# Reading a nanobody interface on an Endozoicomonas methyltransferase

The surface covered by this nanobody (VHH) spans two helical stretches and neighbouring loops of an Endozoicomonas methyltransferase, mixing hydrophobic and charged side chains. All structures and binding changes here are computational predictions, not observations.

Target, possibly one domain of the enzyme: MAIIDILPSNLSGNVMELGCGWGHLIPMLREKYPDNKIEFWERSPIPATFTRVVYGIDVKRKDFFDANYSNAELIICYLFPDGMKRIETDIIPQLPKGCWVLTHTFSLSGRKPVQVIKADDLYKTPVYLYQIL

Starting binder: DVQLVESGGGVVQPGGSLRLSCVASGYTIFGRYMGWYRQAPGKEREKVAHIYGIGFTFYADSAKGRFTISRDESKNTVYLQMNSLRPEDTAAYYCRAFDNDLSVIYWGQGTLVTVSS

Folding the sequences together gives this model.
């Protein structure tokens, strides 16, 4: 089962990728949500510049903890455990009811996922899907 | 000001081909998210294809295998090559352009495609 298959359909609000890196997910997100606004956040300058040039998109280089989450319907993040704890304490409480959160590799410790899948990669990396209730 | 001008529409028999062009002015198309949409009489406008970045593309299911989006940066033009046309492809076809953050939307005026025997 691929990530595109577990992502929610028919979103009307913002999709946000926190830490988009080299842009690995952009083609999948553009296919799944071709008409939604998608924000891509990446603080590291070299991956952000690569992603801007290769995909022709605006990559926000600021700290995504300062972003506006009031219209978020889907958050996608891949962060190391310390970053995941910050997400859980500082971002999750800001998310609207019904917002979806997808995490790659590391889970949210205080929440039970709606679905867990294994990525199609060498390590069968876990991907966790949550919904804010 | 940004202006998008479509051309290449016309009347064609089923199984025929057409190439639509969208010439942009006031807007450099390289790397930008651009797409083709269509609207049949009495129906909502629907996406047909888009192109972005260094050449990434997307096609709606109705267009896959028959239509090809491309661009020529030297002419600041986006194309839609339409092959194996069917009566269901009859619609006004519109070019659409976005800024990199998808917050600004530009539309062309449209070009009419009619597929009939």
């Amino acid at each position: 089962m691929a990530i595109i298959d577990i992502l929610p359909s028919n979103l009307s609000g913002n999709v946000m990728e926190l830490g988009c890196g080299w842009g690995h997910l952009i083609p999948m997100l553009r296919e799944k949500y071709p008409d939604n606004k998608i924000e891509f956040w990446e603080r590291s300058p070299i991956p952000a510049t690569f992603t801007r040039v290769v995909y022709g998109i605006d990559v926000k280089r600021k700290d995504f903890f300062d972003a506006n989450y009031s219209n978020a319907e889907l958050i996608i993040c891949y962060l190391f455990p310390d970053g995941m704890k910050r997400i859980e304490t500082d971002i999750i409480p800001q998310l609207p009811k019904g917002c979806w959160v997808l995490t790659h590799t590391f889970s949210l410790s205080g929440r039970k996922p709606v679905q867990v899948i294994k990525a199609d990669d060498l390590y069968k990396t876990p991907v966790y899907l949550y919904q804010i209730l | 000001d940004v202006q998008l001008v479509e051309s290449g529409g016309g009347v064609v028999q089923p199984g025929g081909s057409l190439r639509l062009s969208c010439v942009a002015s006031g807007y450099t198309i390289f790397g930008r998210y651009m797409g083709w949409y269509r609207q049949a009489p009495g129906k909502e406008r629907e996406k047909v294809a888009h192109i972005y970045g260094i050449g990434f593309t997307f096609y709606a299911d109705s267009a896959k295998g028959r239509f090809t989006i491309s661009r020529d940066e030297s002419k600041n033009t986006v194309y839609l090559q339409m092959n194996s046309l069917r009566p269901e492809d009859t619609a006004a076809y519109y070019c659409r352009a976005f800024d990199n953050d998808l917050s600004v939307i530009y539309w062309g005026q449209g070009t009419l495609v009619t597929v009939s025997s």

Numbering is sequential along each chain and follows no antibody scheme. Each round mutates the reference, the best design so far, and is compared with it.

## Round 1

Problem: Binder Gly53, in CDR2, forms a backbone-to-backbone hydrogen bond with target Tyr55. What does Gly53Tyr do?

Solution: It brings a predicted loss and is dropped. No reliable pose emerges. With the backbones this close, there may be no room for a ring.

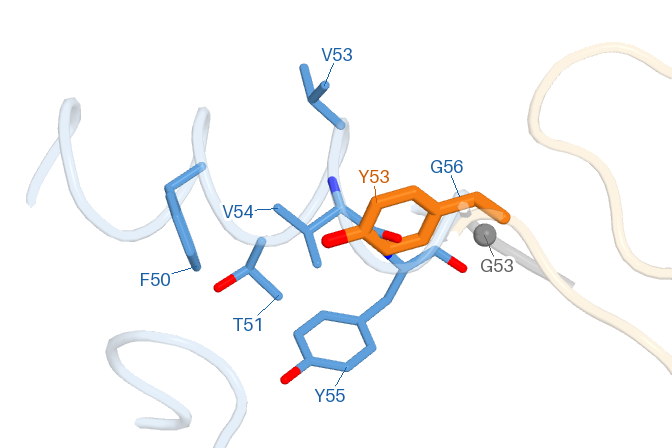
Gly53Tyr laid onto the earlier pose near target Val53 to Gly56, with the old side chain gray, the new one orange and target residues blue. Here and below, any dashes link polar atoms that lie close in one sampled model; a bond that most other predictions lack is treated as absent in the text.

## Round 2

Problem: How does Gly53His, a smaller, polar ring, fare at the same backbone contact with target Tyr55?

Solution: It underperforms in silico, so glycine stays. The pose is again uncertain, suggesting that histidine is also too bulky.

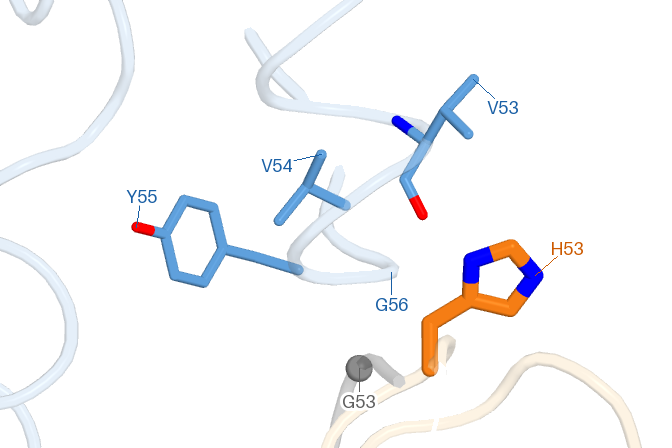
Gly53His with target Val53, Val54, Tyr55 and Gly56.

## Round 3

Problem: Binder Asn100, in CDR3, rests against target Ile57 and Asp58. What follows from Asn100Glu?

Solution: The mutation is predicted to be harmless but no improvement, and is not kept. Glu100 forms a salt bridge with target Arg30. Binder Tyr33 switches its hydrogen bond from the backbone of target Pro34 to that of Arg30, binder Phe98 meets target Asn36, and binder Tyr37 loses its bond to target Asp35. Gains and losses may cancel.

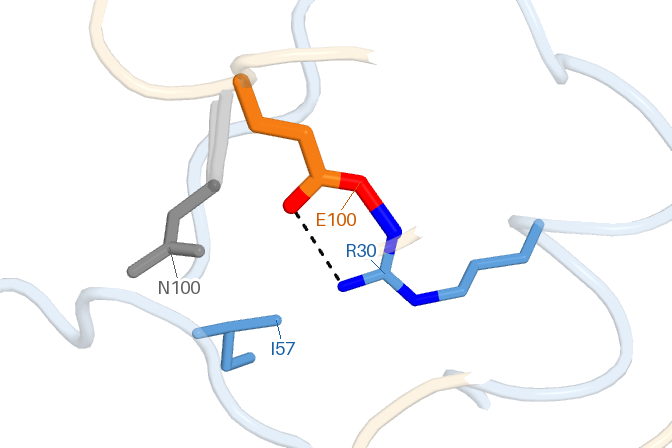
Asn100Glu with target Arg30 and Ile57, the old binder laid onto the new pose.

## Round 4

Problem: Binder Tyr52, in CDR2, lies against target Arg30 and Tyr55. What happens when Tyr52Phe removes its hydroxyl?

Solution: The result is a predicted gain and becomes the reference. Phe52 keeps both contacts and adds target Pro27, so a nonpolar ring probably suits this patch between the helices better.

Elsewhere, binder Tyr33 moves its hydrogen bond from the target's Pro34 backbone to the Arg30 backbone, and binder Phe98 settles against target Asp35 and Asn36. Binder Tyr37 lets go of Asp35, and binder Lys47 of Pro34.

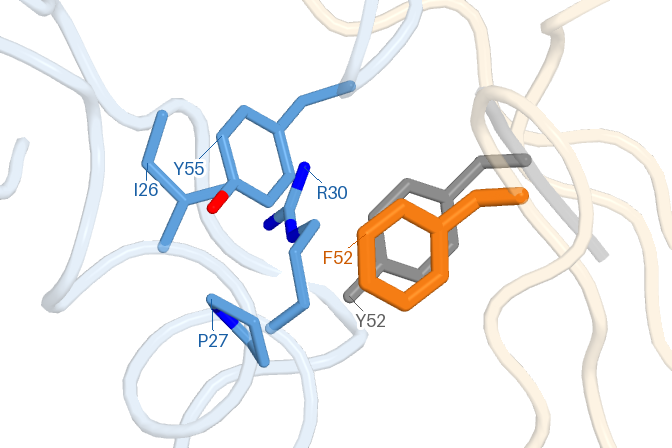
Tyr52Phe with target Ile26, Pro27, Arg30 and Tyr55.

## Round 5

Problem: Binder Gly53 now only grazes target Val54, Tyr55 and Gly56. What is the effect of Gly53Asp?

Solution: A large predicted loss rules it out, and no dependable pose is found. Aspartate may crowd the target, with the added cost of burying a charge.

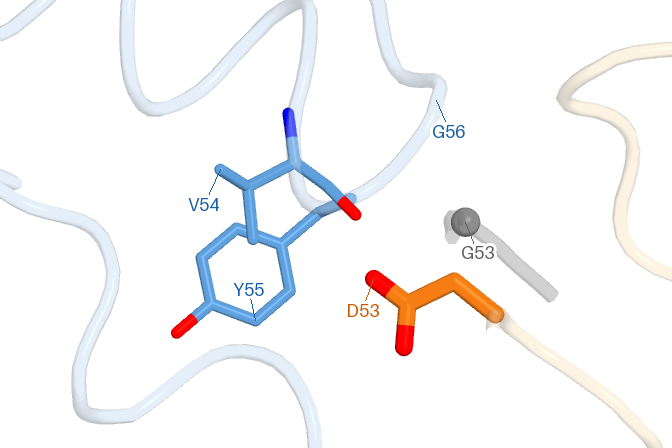
Gly53Asp laid onto the earlier pose beside target Val54, Tyr55 and Gly56.

## Round 6

Problem: Binder Phe98, in CDR3, sits against target Arg30, Asp35 and Asn36. How does Phe98Trp compare?

Solution: It is a far poorer predicted binder and is discarded. The model cannot place it with confidence, perhaps because the larger indole does not fit against this loop.

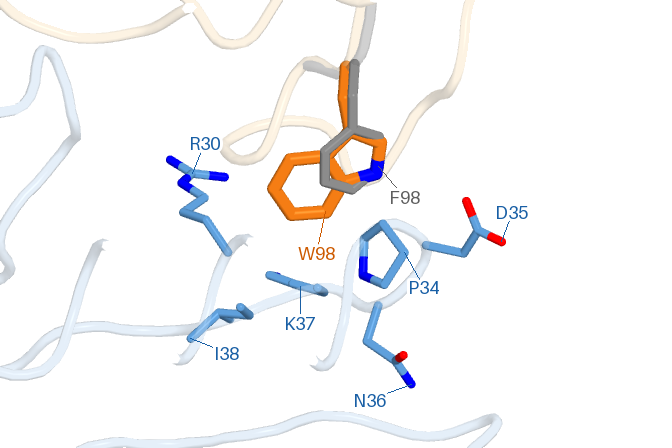
Phe98Trp with target Arg30 and Pro34 to Ile38.

## Round 7

Problem: Binder Phe58, in CDR2, covers target Pro27 and Glu31. What does Phe58Val change?

Solution: It is predicted to be very harmful, so Phe58 remains. The binding mode is unresolved. Valine is hydrophobic too, but probably too short to cover the helix as the ring does.

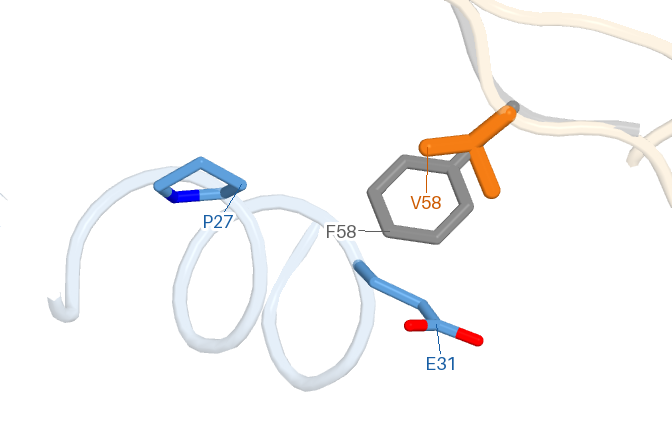
Phe58Val laid onto the earlier pose near target Pro27 and Glu31.

## Round 8

Problem: Gly53Ala adds one methyl group where the binder brushes target Val54, Tyr55 and Gly56. What results?

Solution: The variant badly underperforms in silico, has no trustworthy pose and is set aside. Since even alanine fares poorly, the position may lack room for any side chain, or need a backbone conformation that favors glycine.

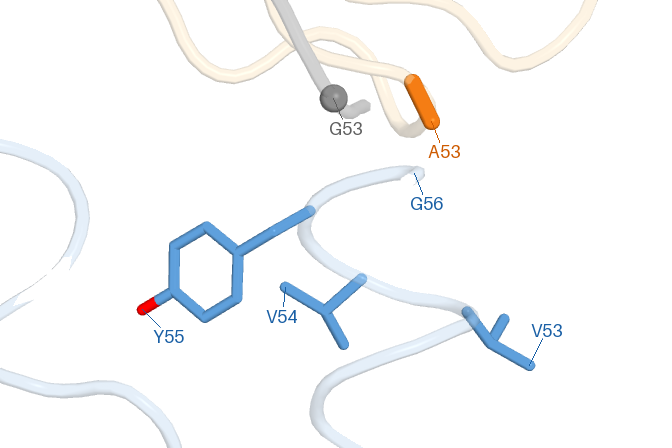
Gly53Ala with target Val53, Val54, Tyr55 and Gly56.

## Round 9

Problem: In the current reference, binder Asn100 hydrogen-bonds to target Arg30 and the Ile38 backbone, and touches Lys37. What does Asn100Asp do?

Solution: The predicted loss is large, and asparagine stays. No reliable pose is available. Aspartate has nearly the same shape but lacks the amide's hydrogen-bond donor, which the Ile38 backbone may require in this arrangement.

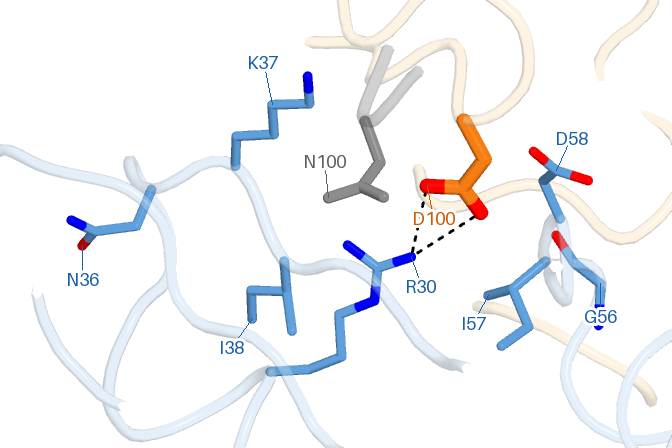
Asn100Asp with target Arg30, Asn36 to Ile38 and Gly56 to Asp58.

## Round 10

Problem: How does Phe98Leu fare, replacing the binder's ring against target Arg30, Asp35 and Asn36 with a branched chain?

Solution: It is predicted to be strongly harmful and is rejected, its placement uncertain. Taken with tryptophan, this suggests that the site favors both the size and the flatness of phenylalanine.

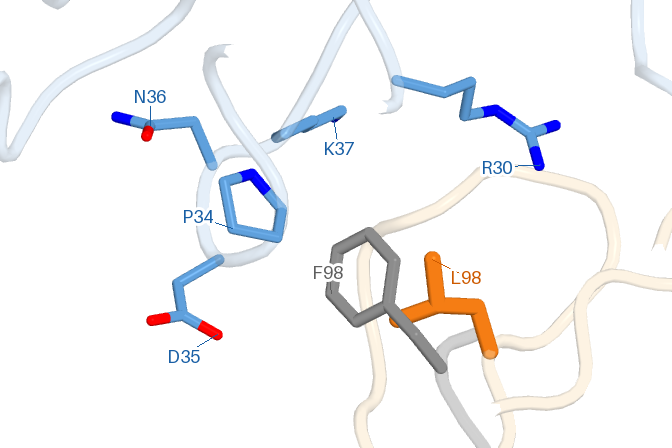
Phe98Leu with target Arg30 and Pro34 to Lys37.

## Round 11

Problem: Binder Ser103, in CDR3, touches target Lys37. What follows from Ser103Ala?

Solution: This variant outperforms the reference in silico and replaces it, carrying Phe52 along. Ala103 still touches Lys37, while binder Asn100 no longer does. Binder Lys47 regains target Pro34, and binder His50 meets target Arg30. A methyl may suit the lysine's hydrocarbon stem better than a hydroxyl, though the local contact alone does not explain the gain.

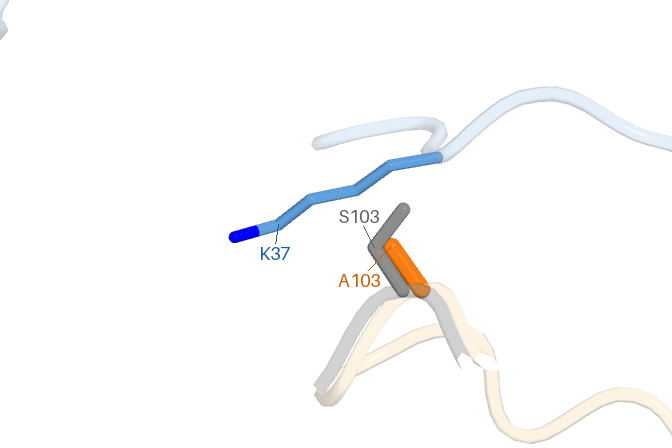
Ser103Ala with target Lys37.

## Round 12

Problem: Binder Asn100 still hydrogen-bonds to target Arg30 and the Ile38 backbone, and now also leans on Ile38. What is the effect of Asn100Tyr?

Solution: It makes a much poorer predicted binder and is not adopted. The pose is unreliable. A long, rigid ring probably cannot reproduce the short amide's bonds.

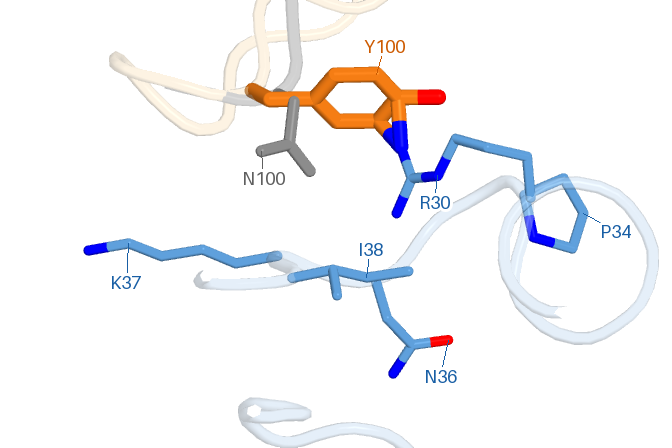
Asn100Tyr with target Arg30, Pro34 and Asn36 to Ile38.

## Round 13

Problem: Asn100Glu is now applied to this reference, where the binder's asparagine links target Arg30 and Ile38. How does it compare?

Solution: Here it gives a large predicted loss, with no convincing pose, and is dropped. In round 3, where it was neutral, Asn100 had no such hydrogen bonds to give up. The cost of a mutation evidently depends on the interface around it.

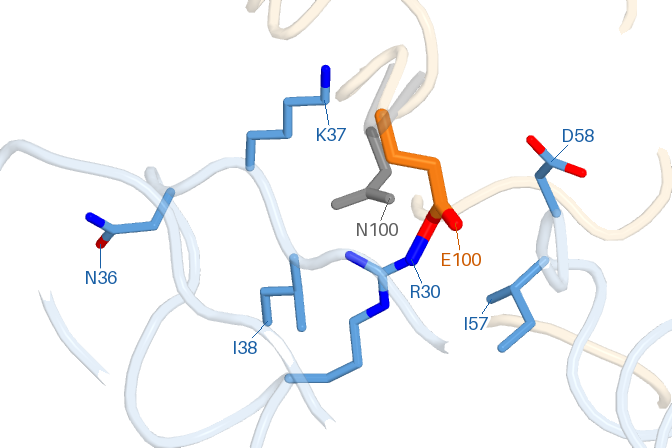
Asn100Glu with target Arg30, Asn36 to Ile38, Ile57 and Asp58.

## Round 14

Problem: Binder Ile54, in CDR2, nestles against target Val54, and their backbones share a hydrogen bond. What does Ile54Pro do?

Solution: It underperforms by a wide margin in silico, so Ile54 is retained. Pro54 touches target Val54 and Tyr55, but the backbone bond disappears, plausibly because proline has no amide hydrogen.

Binder Tyr33 loses its bond to target Arg30, and both it and binder Lys47 leave target Pro34. New contacts, from binder Arg32 to target Gly56 and binder Asp101 to target Ile57 and the Asp58 backbone, apparently fail to compensate.

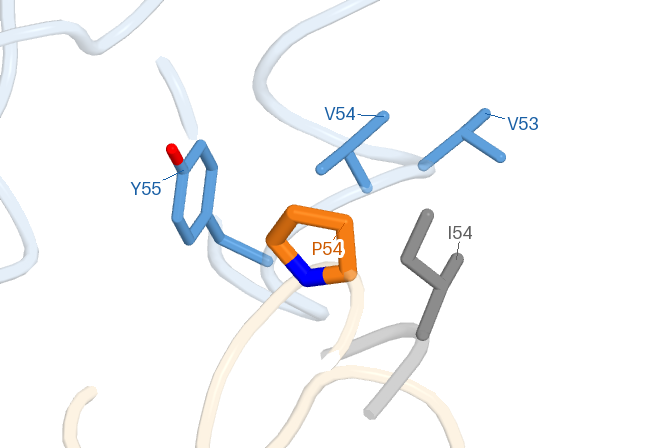
Ile54Pro with target Val53, Val54 and Tyr55.

## Round 15

Problem: Binder Tyr33, in CDR1, lies against target Arg30 and Pro34 and hydrogen-bonds to the Arg30 backbone. What comes of Tyr33Ser?

Solution: The mutation is predicted to be severely harmful and is left out. No pose can be trusted. Serine keeps a hydroxyl but likely lacks both the reach for that bond and the ring's packing surface.

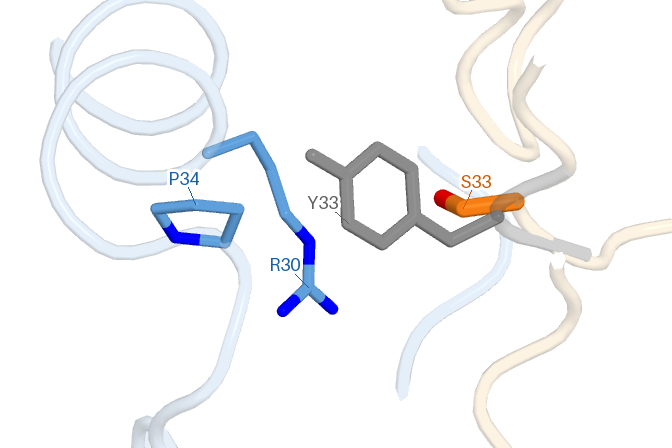
Tyr33Ser laid onto the earlier pose beside target Arg30 and Pro34.

## The resulting design

The best design carries Tyr52Phe and Ser103Ala. It is a far better predicted binder than the start, and its interface is modelled with moderate confidence.

Final binder: DVQLVESGGGVVQPGGSLRLSCVASGYTIFGRYMGWYRQAPGKEREKVAHIFGIGFTFYADSAKGRFTISRDESKNTVYLQMNSLRPEDTAAYYCRAFDNDLAVIYWGQGTLVTVSS

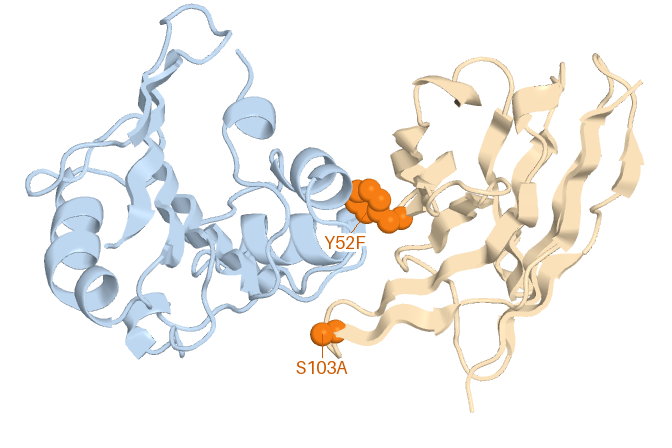
The whole final complex, with the target pale blue, the binder pale orange and the side chains changed by Tyr52Phe and Ser103Ala as orange spheres.

## What this target wants

The predictions favor aromatic cover over the target's helices. Binder Phe52 lies on Ile26, Pro27, Arg30 and Tyr55, Phe58 covers Glu31, and Tyr33 adds a hydrogen bond to the Arg30 backbone. Beside target Val54, they favor glycine at binder position 53 and a residue able to make the backbone bond at 54.

Along the target's Asp35 to Ile38 stretch, they favor phenylalanine at binder position 98, a neutral amide at 100 linking Arg30 to Ile38, and a small nonpolar residue at 103 against Lys37. Binder Phe56 on the helices and the salt bridge from binder Arg96 to target Asp35 also feature in the model, but are untested by mutation.

The predictions argue against adding a side chain at binder position 53, proline at 54, shrinking 33 or 58, resizing 98, and placing an acid or bulky ring at 100 once its hydrogen bonds have formed.